Student: The target is the ribosome maturation factor RimP from Mycoplasmatota: MDYKQILSQNFKDVIVSAKFIKNDFGETLEVVTTYNDLKDVETISKQISAFLETQTWFTDAHNLEVLSKGVETTLDINNLNEVIGKYIQIKTKKSLYSQNIFQIQLLEDHREKLLGKWNQKGQIRKIWFEKNNILSAELYIKF

The starting design is a 65-residue minibinder: GDDDWEIIVGPKDGKEEMTKEQIEEFFKIFPEEAKQVREKLKKNPDKVKKLKGEPPQFRLRRKKR

Predicted starting complex, target first:
Amino acid sequence: MDYKQILSQNFKDVIVSAKFIKNDFGETLEVVTTYNDLKDVETISKQISAFLETQTWFTDAHNLEVLSKGVETTLDINNLNEVIGKYIQIKTKKSLYSQNIFQIQLLEDHREKLLGKWNQKGQIRKIWFEKNNILSAELYIKF
Amino acid sequence: GDDDWEIIVGPKDGKEEMTKEQIEEFFKIFPEEAKQVREKLKKNPDKVKKLKGEPPQFRLRRKKR
Repeated sequence: MDYKQILSQNFKDVIVSAKFIKNDFGETLEVVTTYNDLKDVETISKQISAFLETQTWFTDAHNLEVLSKGVETTLDINNLNEVIGKYIQIKTKKSLYSQNIFQIQLLEDHREKLLGKWNQKGQIRKIWFEKNNILSAELYIKF
Repeated sequence: GDDDWEIIVGPKDGKEEMTKEQIEEFFKIFPEEAKQVREKLKKNPDKVKKLKGEPPQFRLRRKKR
């Protein structure tokens, strides 16, 4: 059964995906929406919940989770000035300190390199990364 | 009813709650989302869970009954 198609009949392009999953909440219909704002997600959640009351395939054994789309985290390595001070994840072409993936706080952004503060297993270090050795960069939220 | 919803802020697969320091970092990165979460926390502190991990999604969860 294509749950995205069923929901999209009423909710149009707001529905990014819809599927049953089994998680810590139980058997759950997971619905991802295009919204990124909590108020919009709350509004559409209540509308989806009301629609599901009319659907025979959604029963008392099921739970509902409605999600925002999420924030784009991929960064342009040549334009990092807006993320100075934030945490980012760097993937490198060549290994540095026996690893290719680093979670750092971005301290400085320069044309050919960047300076990051890196916690190497409790030891805080400031490390330069050559941009020609960077495969990708993305926002990293250390929760 | 409105009391049947739990709001979760954090990654889809997050399992651990954020510390106070982690919450402050979240609020610096996502100031508009932070404003909305703070408002909800004032009204219903038990209805908002903040989870560790990758970039945030808002998840609203409810049992059918």

How does it sit?

Tutor: These structures and binding effects are all model predictions, so experiments could disagree. The binder's third strand pairs with the target through backbone hydrogen bonds, from Phe58, Leu60 and Arg62 to target Ser68, Val66 and Leu64. Its first strand and second helix meet the target helix carrying Leu38, while its first helix rests against the target's tail at Ile141 and Phe143.

Student: What does K52P do?

Tutor: Predicted affinity is lower. Binder Lys52 lies in a loop against target Phe143. Proline may restrict that loop, though the design cannot be placed reliably. The start remains the parent sequence, the best so far, on which the next design is built.

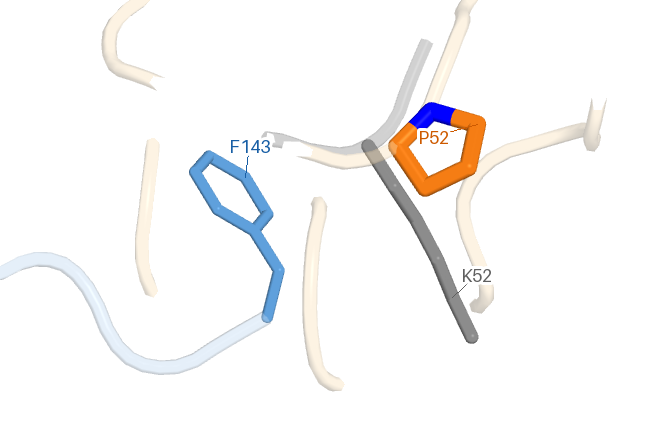
K52P beside target Phe143, with the old side chain gray, the new one orange and the target blue. The close-ups each come from a single predicted structure, whose polar contacts are dashed; some don't hold up in repeat predictions, and the text doesn't count them.

Student: And K12Y, G53L and E54M together?

Tutor: That is expected to be a weaker binder. In the parent sequence, loop residue Lys12 forms a salt bridge with target Glu30, while Gly53 and Glu54 graze the target's tail. Tyrosine cannot supply that charge, but the pose is uncertain and no swap is isolated.

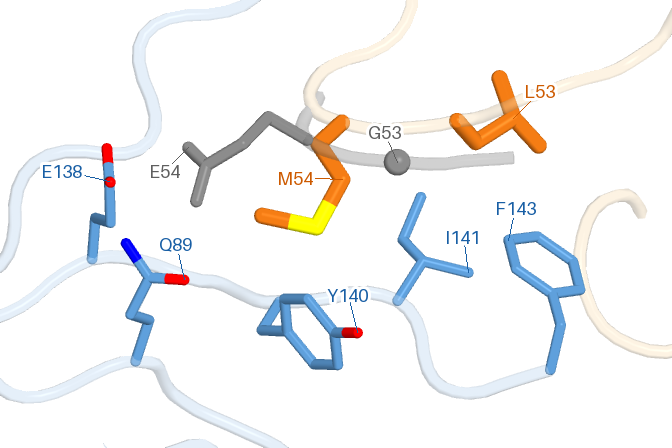
E54M and G53L near target Tyr140, Ile141 and Phe143.

Student: What about Q36A, K40W and K52P?

Tutor: Predicted affinity drops. From the binder's second helix, Gln36 hydrogen-bonds to the backbone of target Leu38 and Lys39, and Lys40 pairs with target Glu42. Their replacements cannot reproduce that chemistry, but no dependable pose emerges, and K52P is already unfavorable alone.

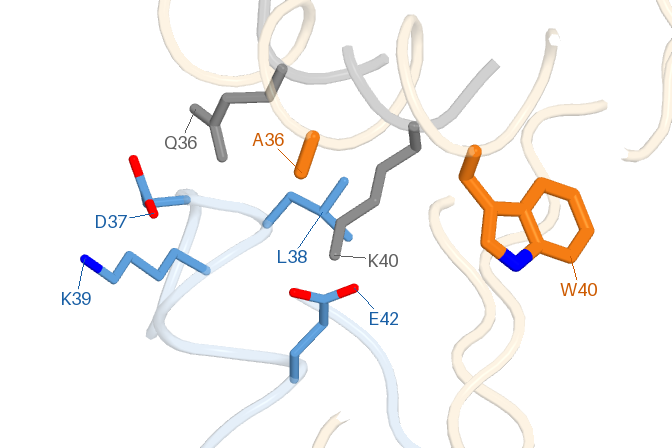
Q36A and K40W laid onto the parent's pose, near target Leu38, Lys39 and Glu42.

Student: How does R61A fare?

Tutor: It is expected to bind more weakly. Arg61, on the binder's pairing strand, bridges target Asp24 and Glu65 and leans on target Phe25. The new placement is unclear, but alanine has neither the charge nor the reach for this acidic patch.

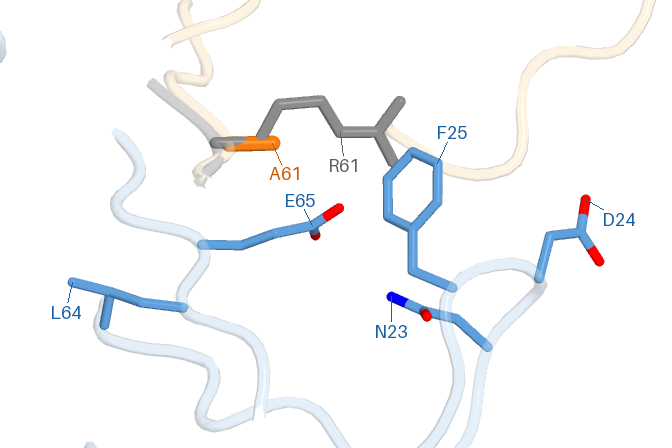
R61A with target Asp24, Phe25 and Glu65.

Student: What happens with Q22E and E33I?

Tutor: Predicted affinity is higher, and both swaps enter the parent sequence. In the binder's first helix, Glu22 still touches target Phe143 but loses glutamine's hydrogen bond to its backbone. In the second helix, Ile33 just brushes target Val71, where glutamate had no lasting contact. These small changes do not clearly explain the gain.

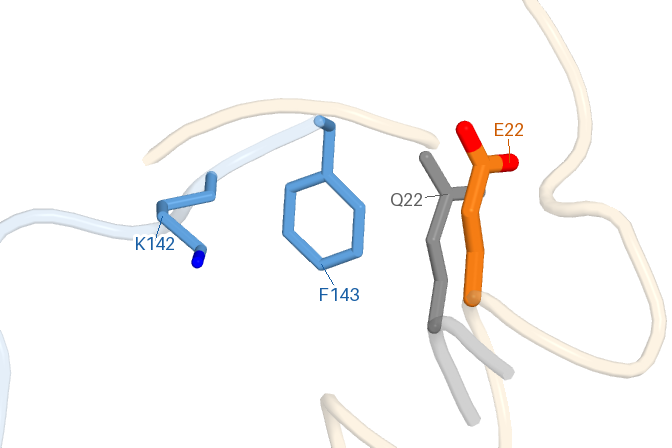
Q22E beside target Lys142 and Phe143.

Student: And K12Y, K40Y and R61K?

Tutor: This design is expected to be a much weaker binder, with no trustworthy pose. All three original residues form salt bridges: Lys12 with target Glu30, Lys40 with target Glu42, and Arg61 with target Asp24 and Glu65. Removing two positive charges and shortening another's reach probably suits these acids poorly.

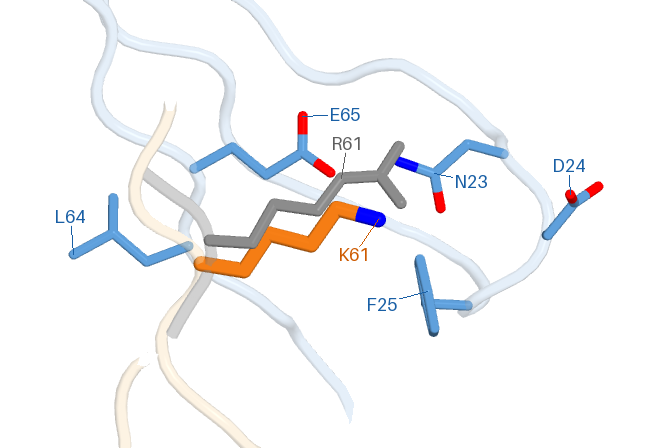
R61K near target Asp24, Phe25 and Glu65.

Student: What do D2N and R62I give?

Tutor: Far lower predicted affinity. Binder loop residue Asp2 pairs with target Lys46, while strand residue Arg62 hydrogen-bonds to target Ser49 and pairs with target Glu53. Neutral replacements cannot keep either salt bridge, a plausible cause, though their own contacts are unresolved.

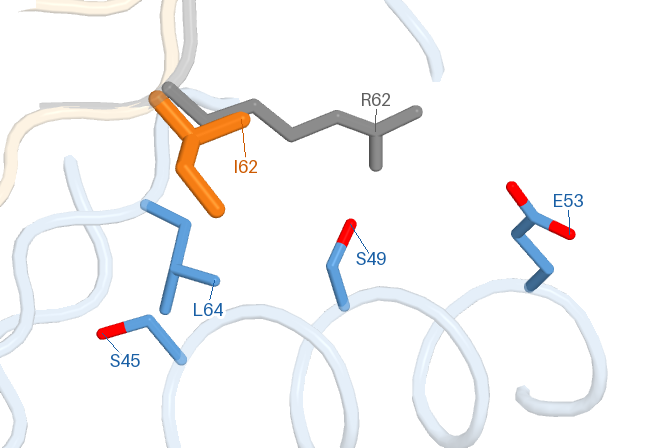
R62I with target Ser49, Glu53 and Leu64.

Student: How about F26W with K64M?

Tutor: Predicted affinity is about the same, so neither is kept. In the binder's first helix, Trp26 loses phenylalanine's contact with target Phe143. Near the binder's end, Met64 lies against target Phe58, whereas lysine touched target Asn63. The effects may cancel, or both may be small.

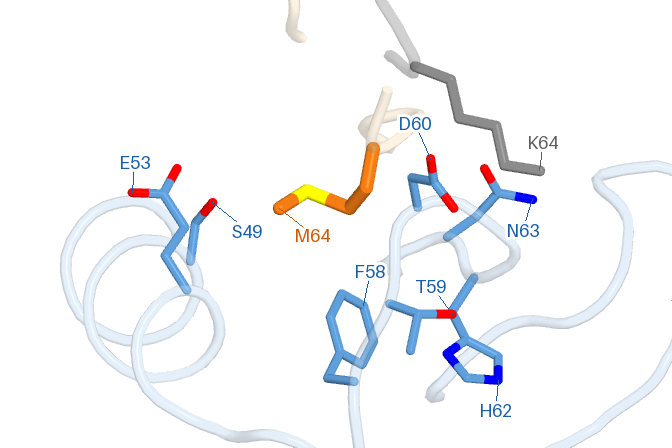
K64M near target Phe58, Asp60 and Asn63.

Student: And F58L with K64E?

Tutor: A weaker binder is expected. Binder Leu58 keeps the strand's hydrogen bonds to target Ser68 but lacks the ring's contact with target Asn36, and Glu64 only skims target Asn63. Reduced packing could be responsible, as could the reversed charge.

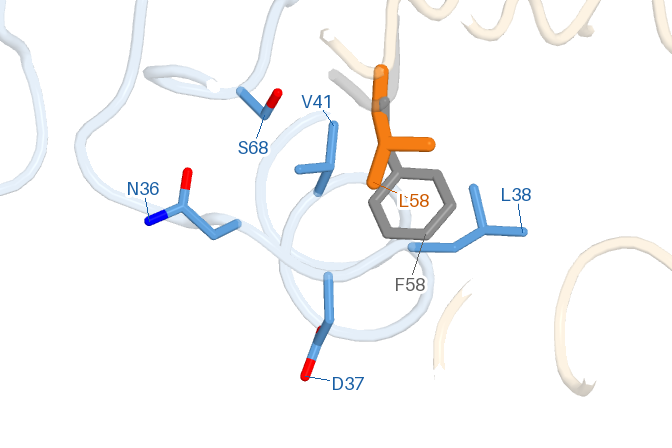
F58L among target Asn36, Asp37, Leu38 and Ser68.

Student: What does K50F do?

Tutor: Predicted affinity is much higher, and Phe50 joins the parent sequence. Neither lysine nor phenylalanine at this site in the binder's second strand holds a contact with the target, and binder Gln36 stops packing against target Leu38, so contacts do not explain the result. The ring might steady the binder's own fold, but that is conjecture.

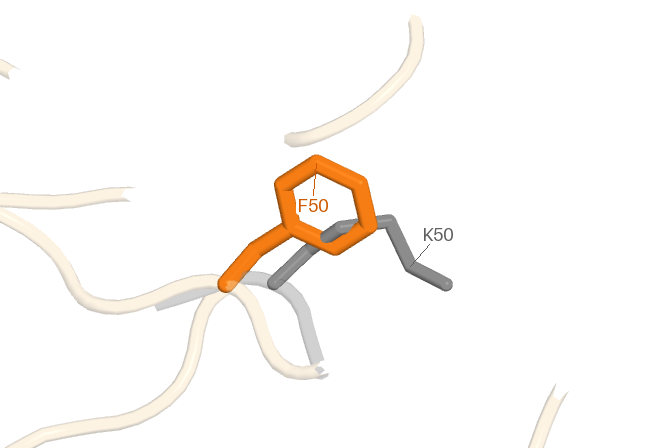
K50F, with no target residue close enough to draw.

Student: What about F26Y, E54L and Q57I?

Tutor: Expected binding hardly changes, and the parent sequence stays. Binder Leu54 removes a negative charge near target Glu138 and packs against target Thr73, Leu139 and Ile141, while Ile57 meets target Leu67. However, both give up hydrogen bonds to the target's backbone, and Tyr26 keeps target Ile141 but loses Phe143. Gains and losses may balance.

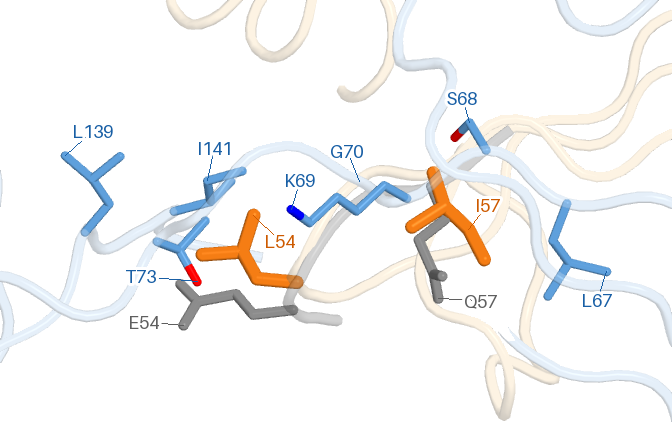
E54L and Q57I with target Leu67, Thr73, Leu139 and Ile141.

Student: And E25D, F58M and K64R?

Tutor: Predicted affinity falls sharply. The shorter Asp25 in the binder's first helix loses target Phe143, and Met58 loses packing with target Asn36 and Ser68 while keeping the backbone bonds. Arg64 gains salt bridges to target Glu53 and Asp60, where lysine had no regular partner, but these apparently cannot compensate.

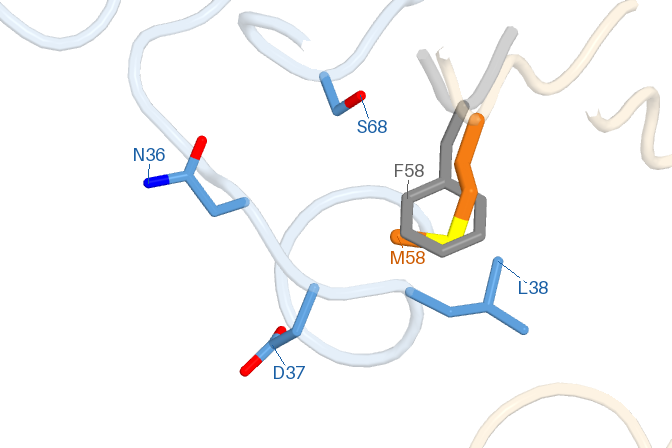
F58M beside target Asn36, Asp37, Leu38 and Ser68.

Student: How do R61N, R62Y and R65Y fare?

Tutor: The design is expected to be a weaker binder. Its Asn61 touches target Phe25 and hydrogen-bonds to target Glu65, but arginine's salt bridges are gone. Tyr62 keeps the strand pairing and loses the bond to target Ser49, while binder position 65 stays unengaged. The lost polar contacts are a likely cause.

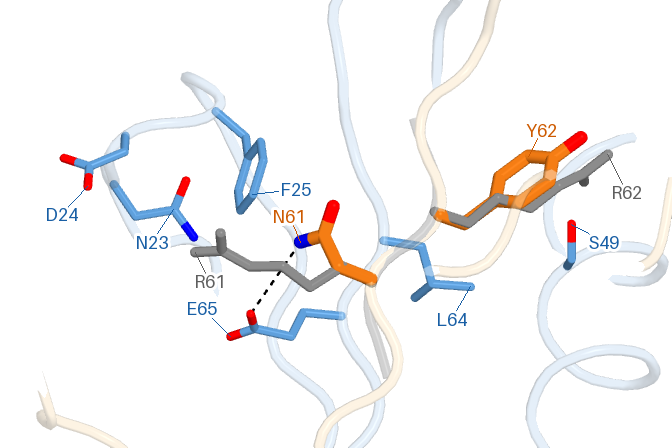
R61N and R62Y with target Asp24, Phe25, Ser49 and Glu65.

Student: What about R59G?

Tutor: Predicted affinity is far lower. Binder Arg59 lies across target Leu67 and pairs with target Glu65, whereas glycine scarcely reaches target Val66 and Leu67. Binder Glu25 and Phe30 also lose contacts. Besides removing charge and packing, glycine may loosen the pairing strand.

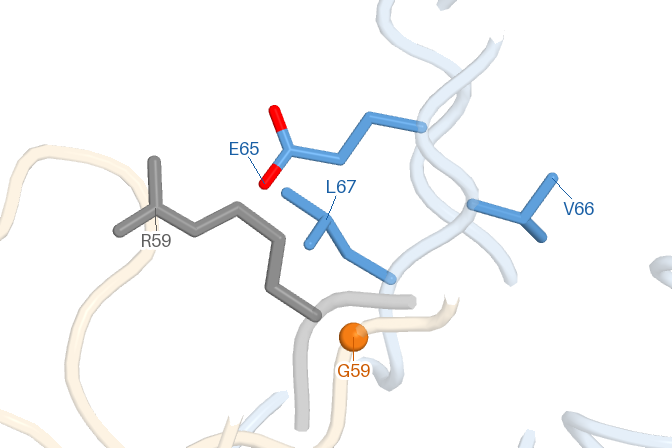
R59G opposite target Glu65, Val66 and Leu67.

Student: And F30T, Q57L and K63L?

Tutor: This is expected to be a stronger binder, and it becomes the parent sequence. On the pairing strand, Leu57 trades glutamine's hydrogen bonds to the backbone of target Ser68 and Lys69 for packing against target Leu67. In the binder's loops, Thr30 gives up target Val71, Thr73 and Ile141, and Leu63 loses a faint touch on target Phe25. The leucine pairing may help, but Ile57 made a similar contact without a net gain, and no swap is isolated.

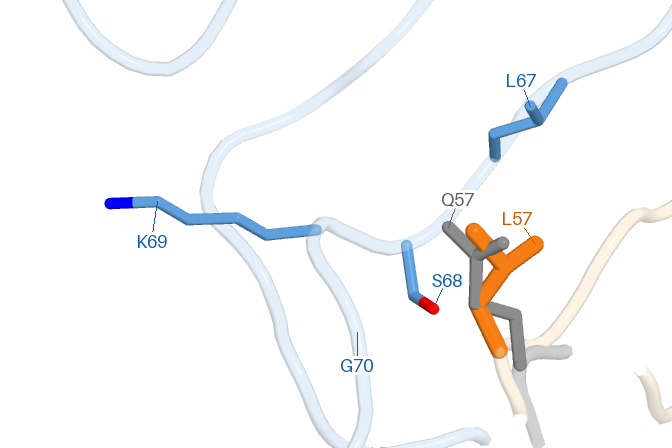
Q57L beside target Leu67, Ser68 and Lys69.

Student: What does L57I do?

Tutor: It leaves predicted affinity essentially level, so leucine stays. Binder Ile57 keeps target Leu67 and adds Gly70, suggesting that either branched hydrophobic side chain fits.

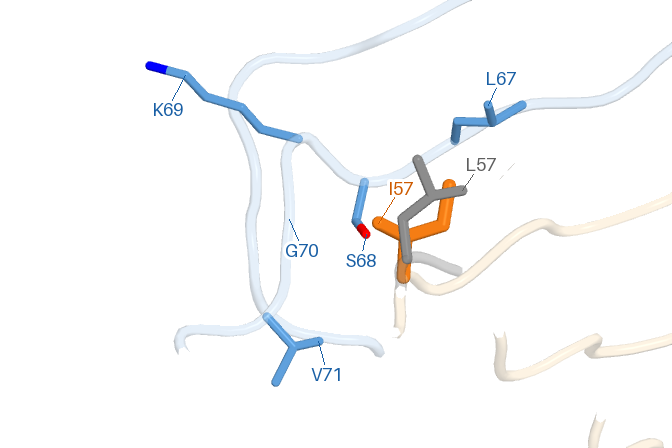
L57I near target Leu67 and Gly70.

Student: And K12R?

Tutor: Expected binding is much the same, and lysine stays. Either binder residue pairs with target Glu30, touches target Leu67 and sits near the like charge of target Lys19. Binder Phe26 regains target Phe143, to no evident benefit.

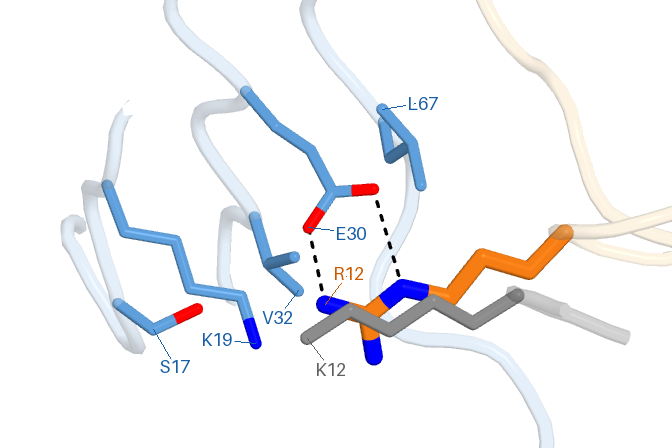
K12R with target Lys19, Glu30 and Leu67.

Student: Which design is best overall?

Tutor: The one carrying Q22E, F30T, E33I, K50F, Q57L and K63L, with a confidently modelled interface and far higher predicted affinity than the start: GDDDWEIIVGPKDGKEEMTKEEIEEFFKITPEIAKQVREKLKKNPDKVKFLKGEPPLFRLRRLKR

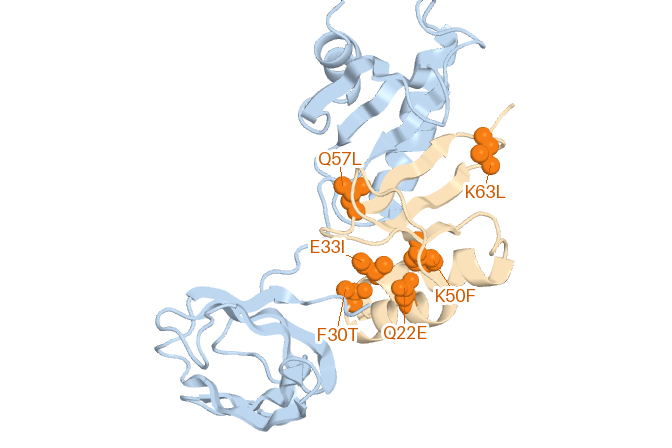
The final complex, with the target pale blue, the binder pale orange and side chains that differ from the start as orange spheres.

Student: So what does this target want from a binder?

Tutor: The predictions favor a strand paired along target Leu64 to Ser68, with binder Arg59 and Arg61 facing the acidic patch of target Glu65 and Asp24. Single swaps support both arginines. Combined swaps suggest keeping binder Phe58 for packing and Arg62 for polar contacts, while leucine or isoleucine at 57 suits target Leu67.

Around that strand, the favored design has positive side chains at 12 and 40 for target Glu30 and Glu42. Its Trp5, Ile7 and Leu60 cover the target helix, and Met18, Phe26 and Ile29 meet the tail, though of these hydrophobic residues only Phe26 is varied. Binder Phe50 is strongly favored despite lying away from the target.

The predictions argue against glycine at binder position 59, proline at 52, and stripping positive charge from the pairing strand. Extra salt bridges at the binder's end seem a poor exchange for lost packing elsewhere.